Editing a minibinder against a Nocardiopsaceae immunity protein

The target is a contact-dependent growth inhibition system immunity protein from Nocardiopsaceae, or possibly one domain of it.

Target sequence: METPEEKYKNLSYLFNCYLHQDWTIEGENLSEVFDSSQALQNLSGGIQREAETLLAEEYDNQFLDDIFFGQWGAGYEPEADGLDDWQHVLKEIVRYCDRYTEVE

Starting binder sequence: SRRRRRNRVRAAALRELVEALKAKGAISPKSAEYFERRAEESVYDLADLYQYLRNLRMAVSILGDGLLDERIAEAEEKAKKELKAEEEEERRRQ

Folding the sequences together gives this model.
Amino acid sequence: METPEEKYKNLSYLFNCYLHQDWTIEGENLSEVFDSSQALQNLSGGIQREAETLLAEEYDNQFLDDIFFGQWGAGYEPEADGLDDWQHVLKEIVRYCDRYTEVE
Amino acid sequence: SRRRRRNRVRAAALRELVEALKAKGAISPKSAEYFERRAEESVYDLADLYQYLRNLRMAVSILGDGLLDERIAEAEEKAKKELKAEEEEERRRQ
Repeated sequence: METPEEKYKNLSYLFNCYLHQDWTIEGENLSEVFDSSQALQNLSGGIQREAETLLAEEYDNQFLDDIFFGQWGAGYEPEADGLDDWQHVLKEIVRYCDRYTEVE
Repeated sequence: SRRRRRNRVRAAALRELVEALKAKGAISPKSAEYFERRAEESVYDLADLYQYLRNLRMAVSILGDGLLDERIAEAEEKAKKELKAEEEEERRRQ
């Protein structure tokens, strides 16, 4: 059985290594962070698929808080992009990744 | 003290790991500065050290670099042993 880190490897990488506790050094919002990083753009397909998979699980807000803040150490919060919760953040990630995966 | 000297050696080793990940493109230059600065903080609390190593493990996993995987695994195992030893020592004092 896959661990969360294995199942969501690319998404976890985004949060652990870019959207960490001092994430604003990378950009002011999700789009700026993605636009500034060729590594994230190269992984956009995997990030998108994993965000879609996590959305499909329909976890409640408490469970998603535990994943993002607890397990992945996110410093980023949905409010940085004017979003209500992690469900909306995941939808924005899916939408934003379209910019890079369609070119590939 | 031995503990302070050990912690300085650990912080330096963590910074070297971050530099290796940066050189391989797994951590951005800006975030590398953050993780190198955080290395100093992470060595004073084993739970923080464990979380720090998990953060870096994701960068290593994206690279698929077996040597860096081994370095992370060794650091994690050492942190687990030290955390358990500290918890046992604290119980003995009480």

All structures and outcomes here come from prediction rather than measurement.

1. The first variant is G25->A + M58->S + A59->P. In the binder's third helix, M58 lies against target E5, S12, Y13 and N16, and A59 grazes target Y13 and C17; loop residue G25 grazes target Y13 and A39. Predicted affinity is essentially unchanged, so the starting design remains the running best. S58 still touches target Y13 and N16 and hydrogen-bonds to the Y13 backbone, P59 rests on Y13 and C17, and A25 has no stable contact. The new contacts may offset the loss of methionine's broad surface.

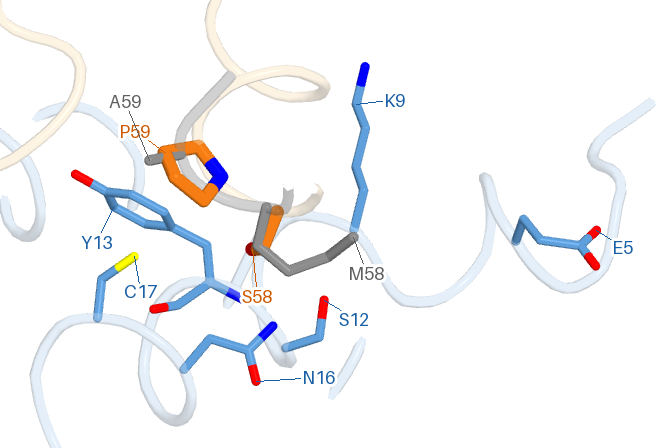
M58->S + A59->P near target S12, Y13, N16 and C17, with old side chains gray, new ones orange and target residues blue. Dashes in these pictures mark polar contacts in a single prediction; some don't hold up in repeat predictions, and the text doesn't count them.

2. Next comes S31->D + M58->I + I62->V. Binder S31, in helix 2, hydrogen-bonds to target H20, E26 and the C17 backbone. M58 and I62 share target Y13, with I62 also meeting K9, N10 and L43. Predicted affinity falls sharply, and no reliable bound structure emerges. An aspartate beside target E26 could cause charge repulsion, though the other edits may contribute.

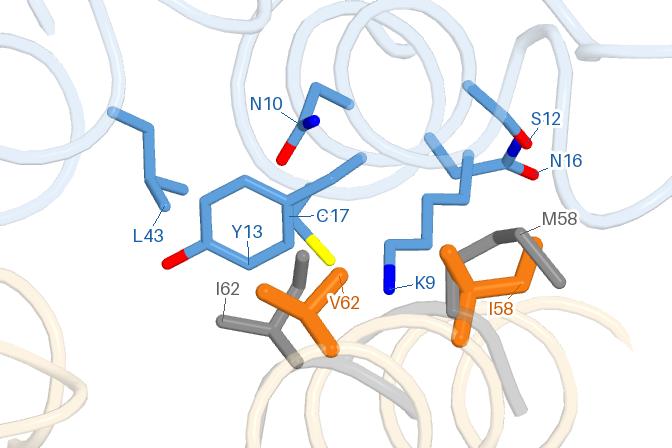
M58->I + I62->V with target K9, N10, Y13, N16 and L43.

3. A26->I + F35->Y + S61->I alters a loop alanine whose backbone bonds to target Y13, a helix 2 ring lying on target C17 and H20, and a helix 3 serine that skims target K9. The variant is computed to be strongly unfavorable. The binder cannot be placed with confidence, so crowding by the larger side chains is only a guess.

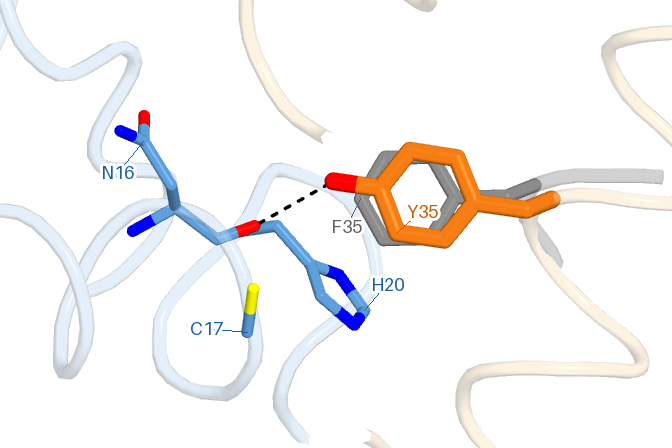
F35->Y with target N16, C17 and H20.

4. N55->Q + S61->I changes two helix 3 residues with only glancing contacts, N55 to target N16 and C17, and S61 to target K9. Predicted affinity rises, and both edits enter the running best. Q55 lies against target N16 and hydrogen-bonds to its backbone, while I61 and binder M58 settle against target K9. Glutamine's extra methylene probably brings its amide within reach, and isoleucine suits the hydrocarbon stem of lysine. Their separate contributions are unknown.

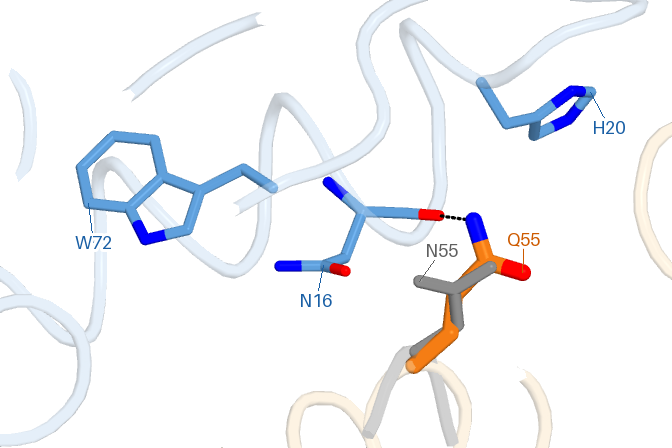
N55->Q with target N16, H20 and W72.

5. In A26->V + Y34->R + I62->F, the helix 2 tyrosine being replaced covers target loop residues H20, Q21 and D22. Binder A26 bonds to target Y13, and I62 nestles among K9, N10, Y13 and L43. Predicted affinity falls steeply, with no dependable model of the complex. Added bulk around target Y13 and loss of the tyrosine ring are both plausible causes.

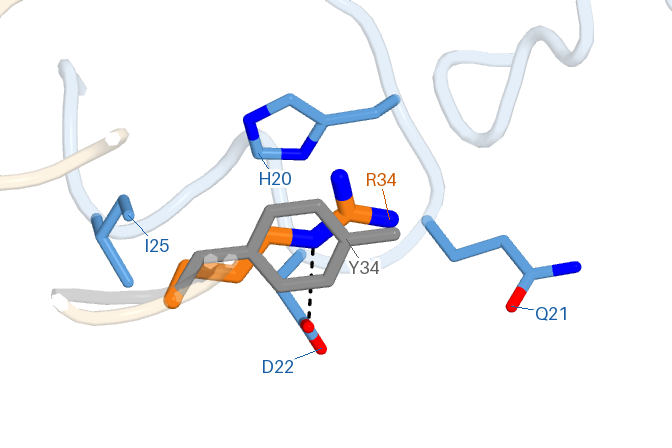
Y34->R with target H20, Q21, D22 and I25.

6. K30->W + Y34->R edits helix 2, where K30 touches target I25 and Y34 covers the target's H20 to D22 loop. This pair is computed to be highly unfavorable. Both new side chains lie on target I25, and binder R38 takes over the salt bridge to target D22 from R37. Binder S31 and F35 both lose their contacts with target H20, suggesting that the cost comes from disturbing neighbors.

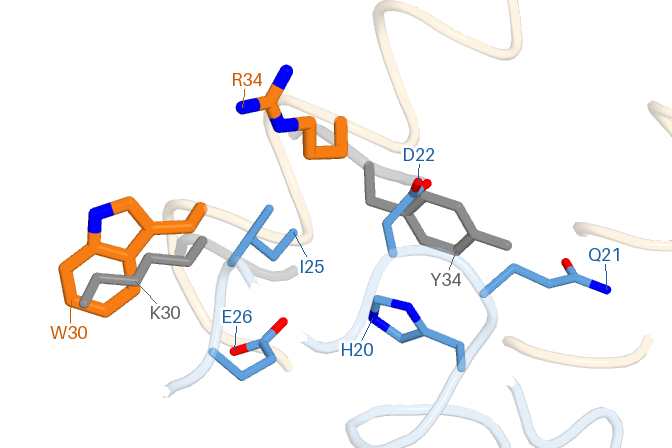
K30->W + Y34->R with target H20, Q21, D22, I25 and E26.

7. Of the residues edited in R5->E + S31->Q + A32->I + K81->E, only S31 steadily contacts the target, at C17, H20 and E26. Predicted affinity falls a long way. Q31 still bonds to target H20 and E26 and touches Y18 and I25, but the bond to the C17 backbone is gone, as is the one from its own backbone to E26. Serine's short reach may allow a closer fit, although added bulk at binder position 32 could also matter.

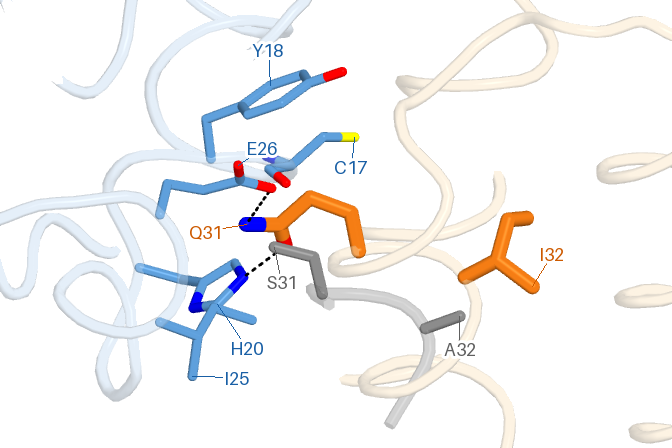
S31->Q + A32->I with target C17, Y18, H20, I25 and E26.

8. Y34->N + F35->Y replaces adjacent rings that together cover target C17, H20, Q21 and D22. The result is computed to be strongly unfavorable. N34 hydrogen-bonds to target D22 and Y35 to the N16 backbone, and binder R38, Q51 and R54 gain polar contacts. However, binder S28 leaves target Y18, K30 leaves target I25, and S31 loses its bond to target C17. New hydrogen bonds, which must compete with water, apparently do not repay the lost packing.

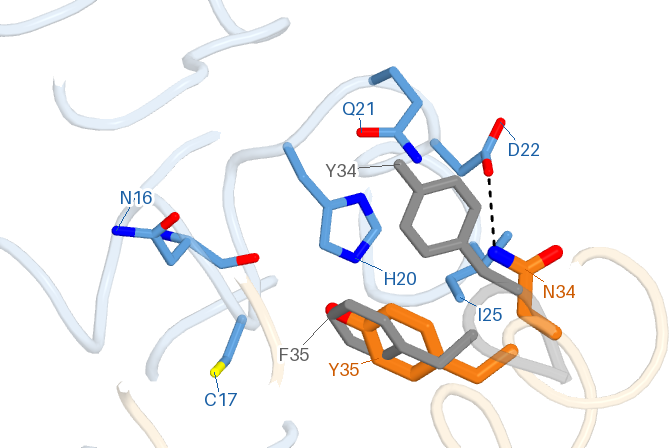
Y34->N + F35->Y with target N16, C17, H20, D22 and I25.

9. F35->V + I61->L changes the ring on target C17 and H20 and the isoleucine on target K9. There is a large fall in predicted affinity, and the binding geometry is uncertain. Valine probably cannot span the surface that phenylalanine covers, but the leucine may share responsibility.

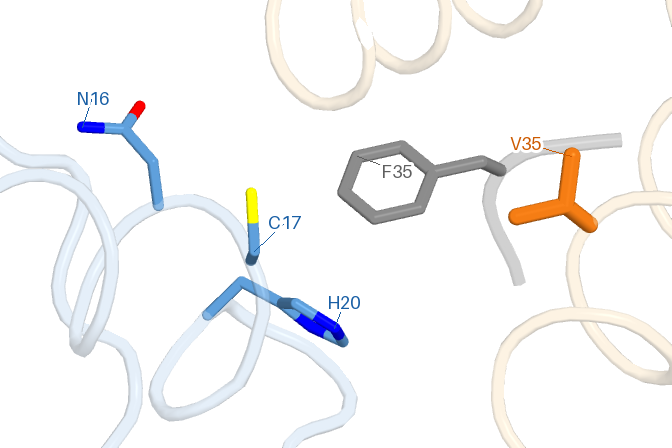
F35->V with target N16, C17 and H20.

10. A26->Q + I62->V edits two partners of target Y13, the second of which also touches K9, N10 and L43. Predicted affinity falls sharply. Q26 keeps the backbone bond, and V62 loses only target N10, while binder L63 gains contact with target Y13 and R54 bonds to the target Q71 backbone. These modest shifts do not explain so large a fall.

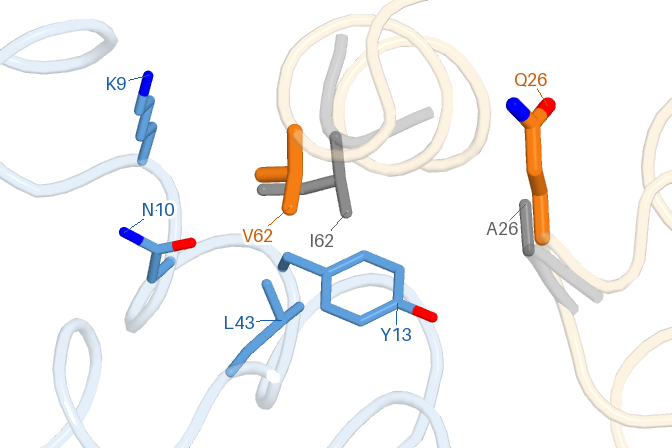
A26->Q + I62->V with target K9, N10, Y13 and L43.

11. The next variant is I27->V + R54->Y + Q55->R. Loop residue I27 brushes target Y13; in helix 3, R54 brushes target E5 and Q71, and Q55 bonds to the target N16 backbone. The combination is computed to be unfavorable. Y54 hydrogen-bonds to target E5, and R55 adds bonds to Q21 and the G73 backbone. V27 has no lasting contact, and binder M58 loses target K9 and S12, so reduced packing may again outweigh polar gains.

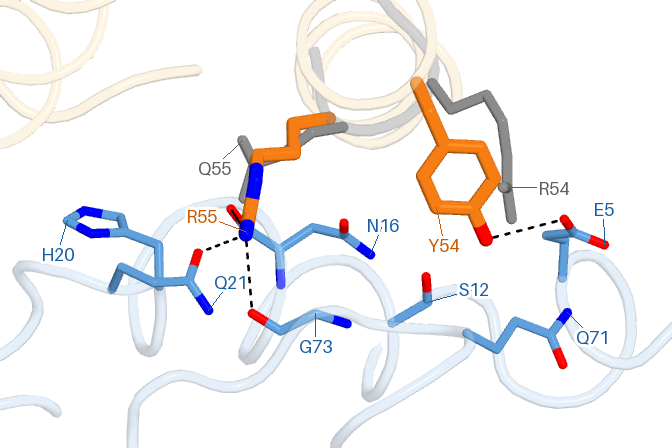
R54->Y + Q55->R with target E5, N16, Q21, Q71 and G73.

12. K30->Q + F35->L + R37->L + Q55->M involves K30's contact with target I25, F35's with C17 and H20, R37's salt bridge to D22 and Q55's bond to N16. Predicted affinity falls far below that of the running best, with no trustworthy structure to inspect. L37 and M55 cannot reproduce the old polar interactions, and L35 lacks a flat ring; any of these could matter.

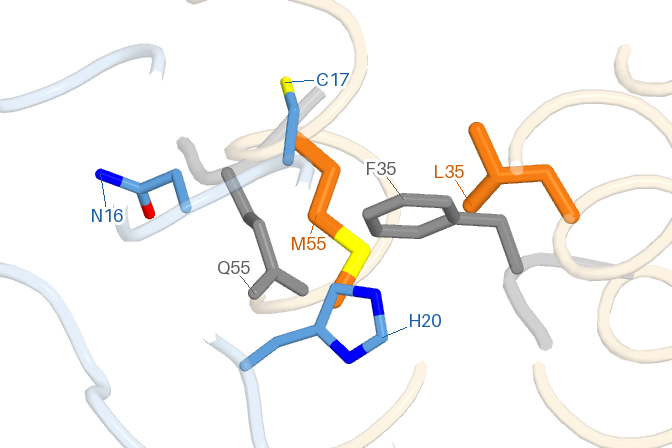
F35->L + Q55->M with target N16, C17 and H20.

13. R37->L + Q55->T revisits the helix 2 salt bridge to target D22 and the helix 3 bond to target N16. Predicted affinity holds about level. L37 makes no stable contact, while T55 touches and hydrogen-bonds to N16. Binder S31 loses its bond to target C17, and M58 loses target K9. The salt bridge thus seems dispensable here, and losing the C17 bond is unlikely by itself to explain variant 7. Neither edit is kept.

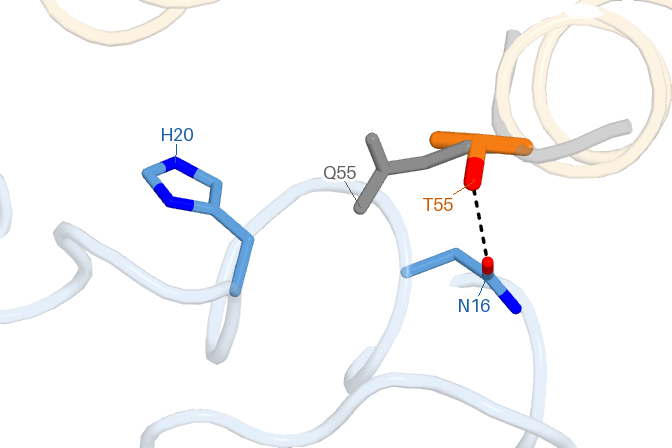
Q55->T with target N16 and H20.

14. A26->L + I62->V returns to the alanine bonded to target Y13 and the isoleucine among K9, N10, Y13 and L43. It is computed to be very unfavorable. Both positions keep their partners, while binder I27 gains target C17 and S28 loses target Y18. The loop may shift to accommodate leucine, but valine, shared with variants 2 and 10, could equally be the cause.

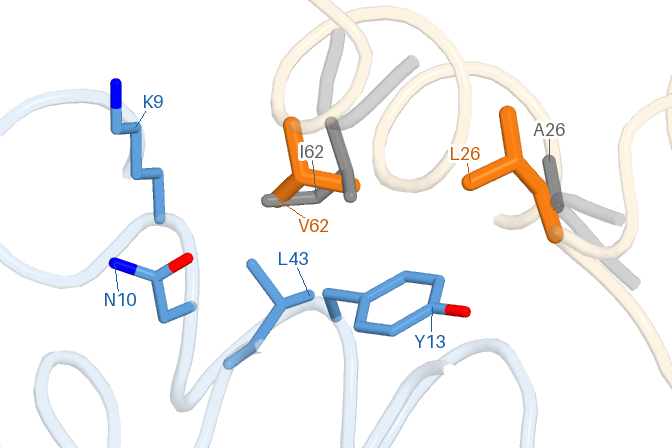
A26->L + I62->V with target K9, N10, Y13 and L43.

15. In A26->G + E36->K + L67->E + A75->L, only A26 has a steady target contact, its backbone bond to Y13; the others sit in helices 2 and 4. The variant is computed to be favorable and becomes the running best. G26 retains the bond, and the other three still make no steady contact. Glycine may let the loop fit more comfortably, consistent with the poor showing of larger residues there, but the contacts do not reveal which edit helps.

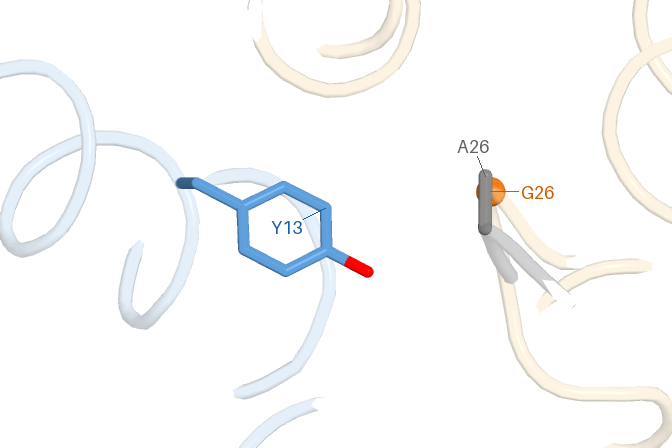
A26->G with target Y13.

16. Y34->F + R54->F + A59->Q + I61->M comes next. In the running best, Y34 touches target H20 and D22, R54 bonds to the Q71 backbone, A59 meets Y13, and I61 meets K9. Predicted affinity falls heavily. F34 covers target H20 through D22, F54 touches E5, Q59 touches C17, and M61 spans E5, E6 and K9. Binder M58 loses target K9 and Y13, perhaps because its longer neighbors displace helix 3.

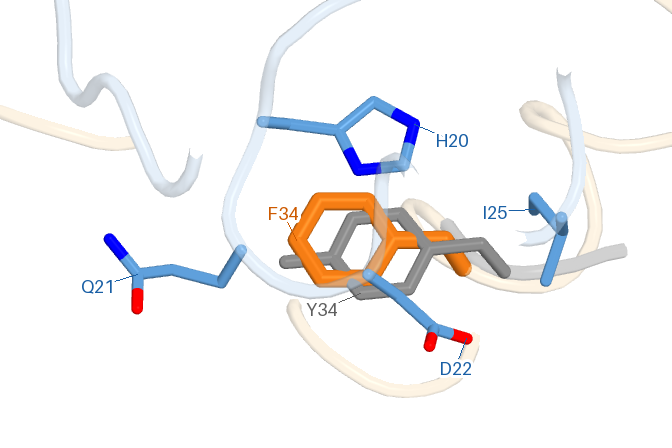
Y34->F with target H20, Q21, D22 and I25.

17. R10->K + Y34->S + Y52->T replaces the ring on target H20 and D22, along with residues in helices 1 and 3 that lack steady target contacts. Predicted affinity rises, and all three edits join the running best. S34 touches only target D22, and binder R38 gains a hydrogen bond to target Q21. Serine may leave room for that arginine, though the edit is never tested alone.

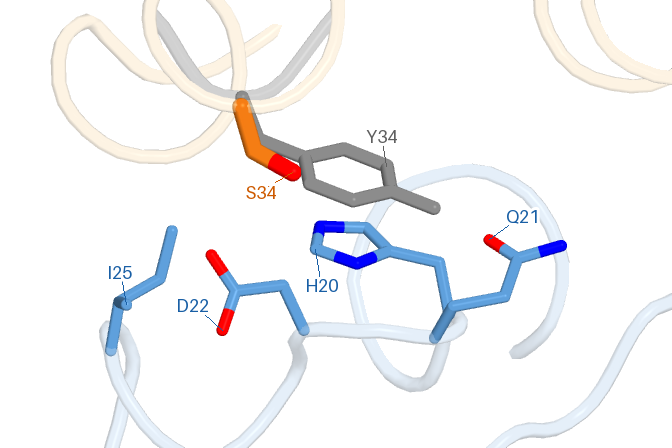
Y34->S with target H20, Q21, D22 and I25.

Variant 17 is the best overall, with a confidently modelled interface and a predicted affinity far above the start. It carries R10->K + A26->G + Y34->S + E36->K + Y52->T + N55->Q + S61->I + L67->E + A75->L.

Final binder sequence: SRRRRRNRVKAAALRELVEALKAKGGISPKSAESFKRRAEESVYDLADLYQTLRQLRMAVIILGDGELDERIAELEEKAKKELKAEEEEERRRQ

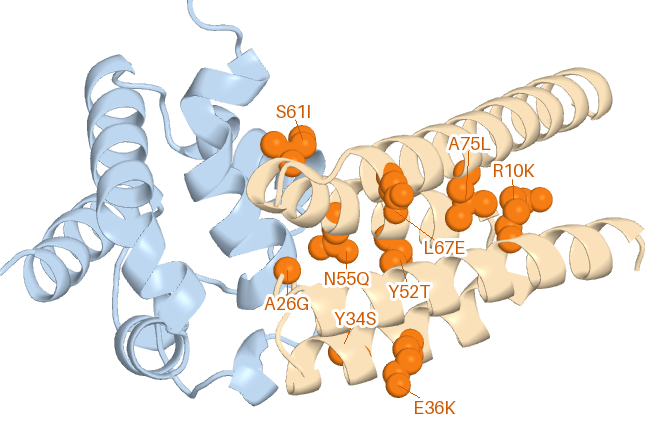
The final complex, with the target pale blue, the binder pale orange and side chains that differ from the start as orange spheres.

Because every variant combines edits, the preferences at single positions are inferences. Along the binder's loop and helix 2, the predictions favor a tiny residue at 26, whose backbone bonds to target Y13, and serine at 31, bonding to target C17, H20 and E26 alongside the never-edited S28. They also favor keeping phenylalanine at 35 against target H20. Position 34 needs no ring: serine serves in the best design, where binder R38 reaches target Q21, whereas variants carrying arginine, asparagine or phenylalanine there fare poorly. The salt bridge from binder R37 appears optional.

On helix 3, the predictions favor a neutral hydrogen-bonding side chain at 55, glutamine or threonine, facing target N16. They favor isoleucine at 61 against target K9, and isoleucine at 62 among target K9, N10, Y13 and L43. Binder M58 covers a broad patch, though serine is tolerated there together with A25 and P59. The edits to avoid are those that enlarge position 26, replace S31, F35 or I62, or gain hydrogen bonds at the expense of existing packing.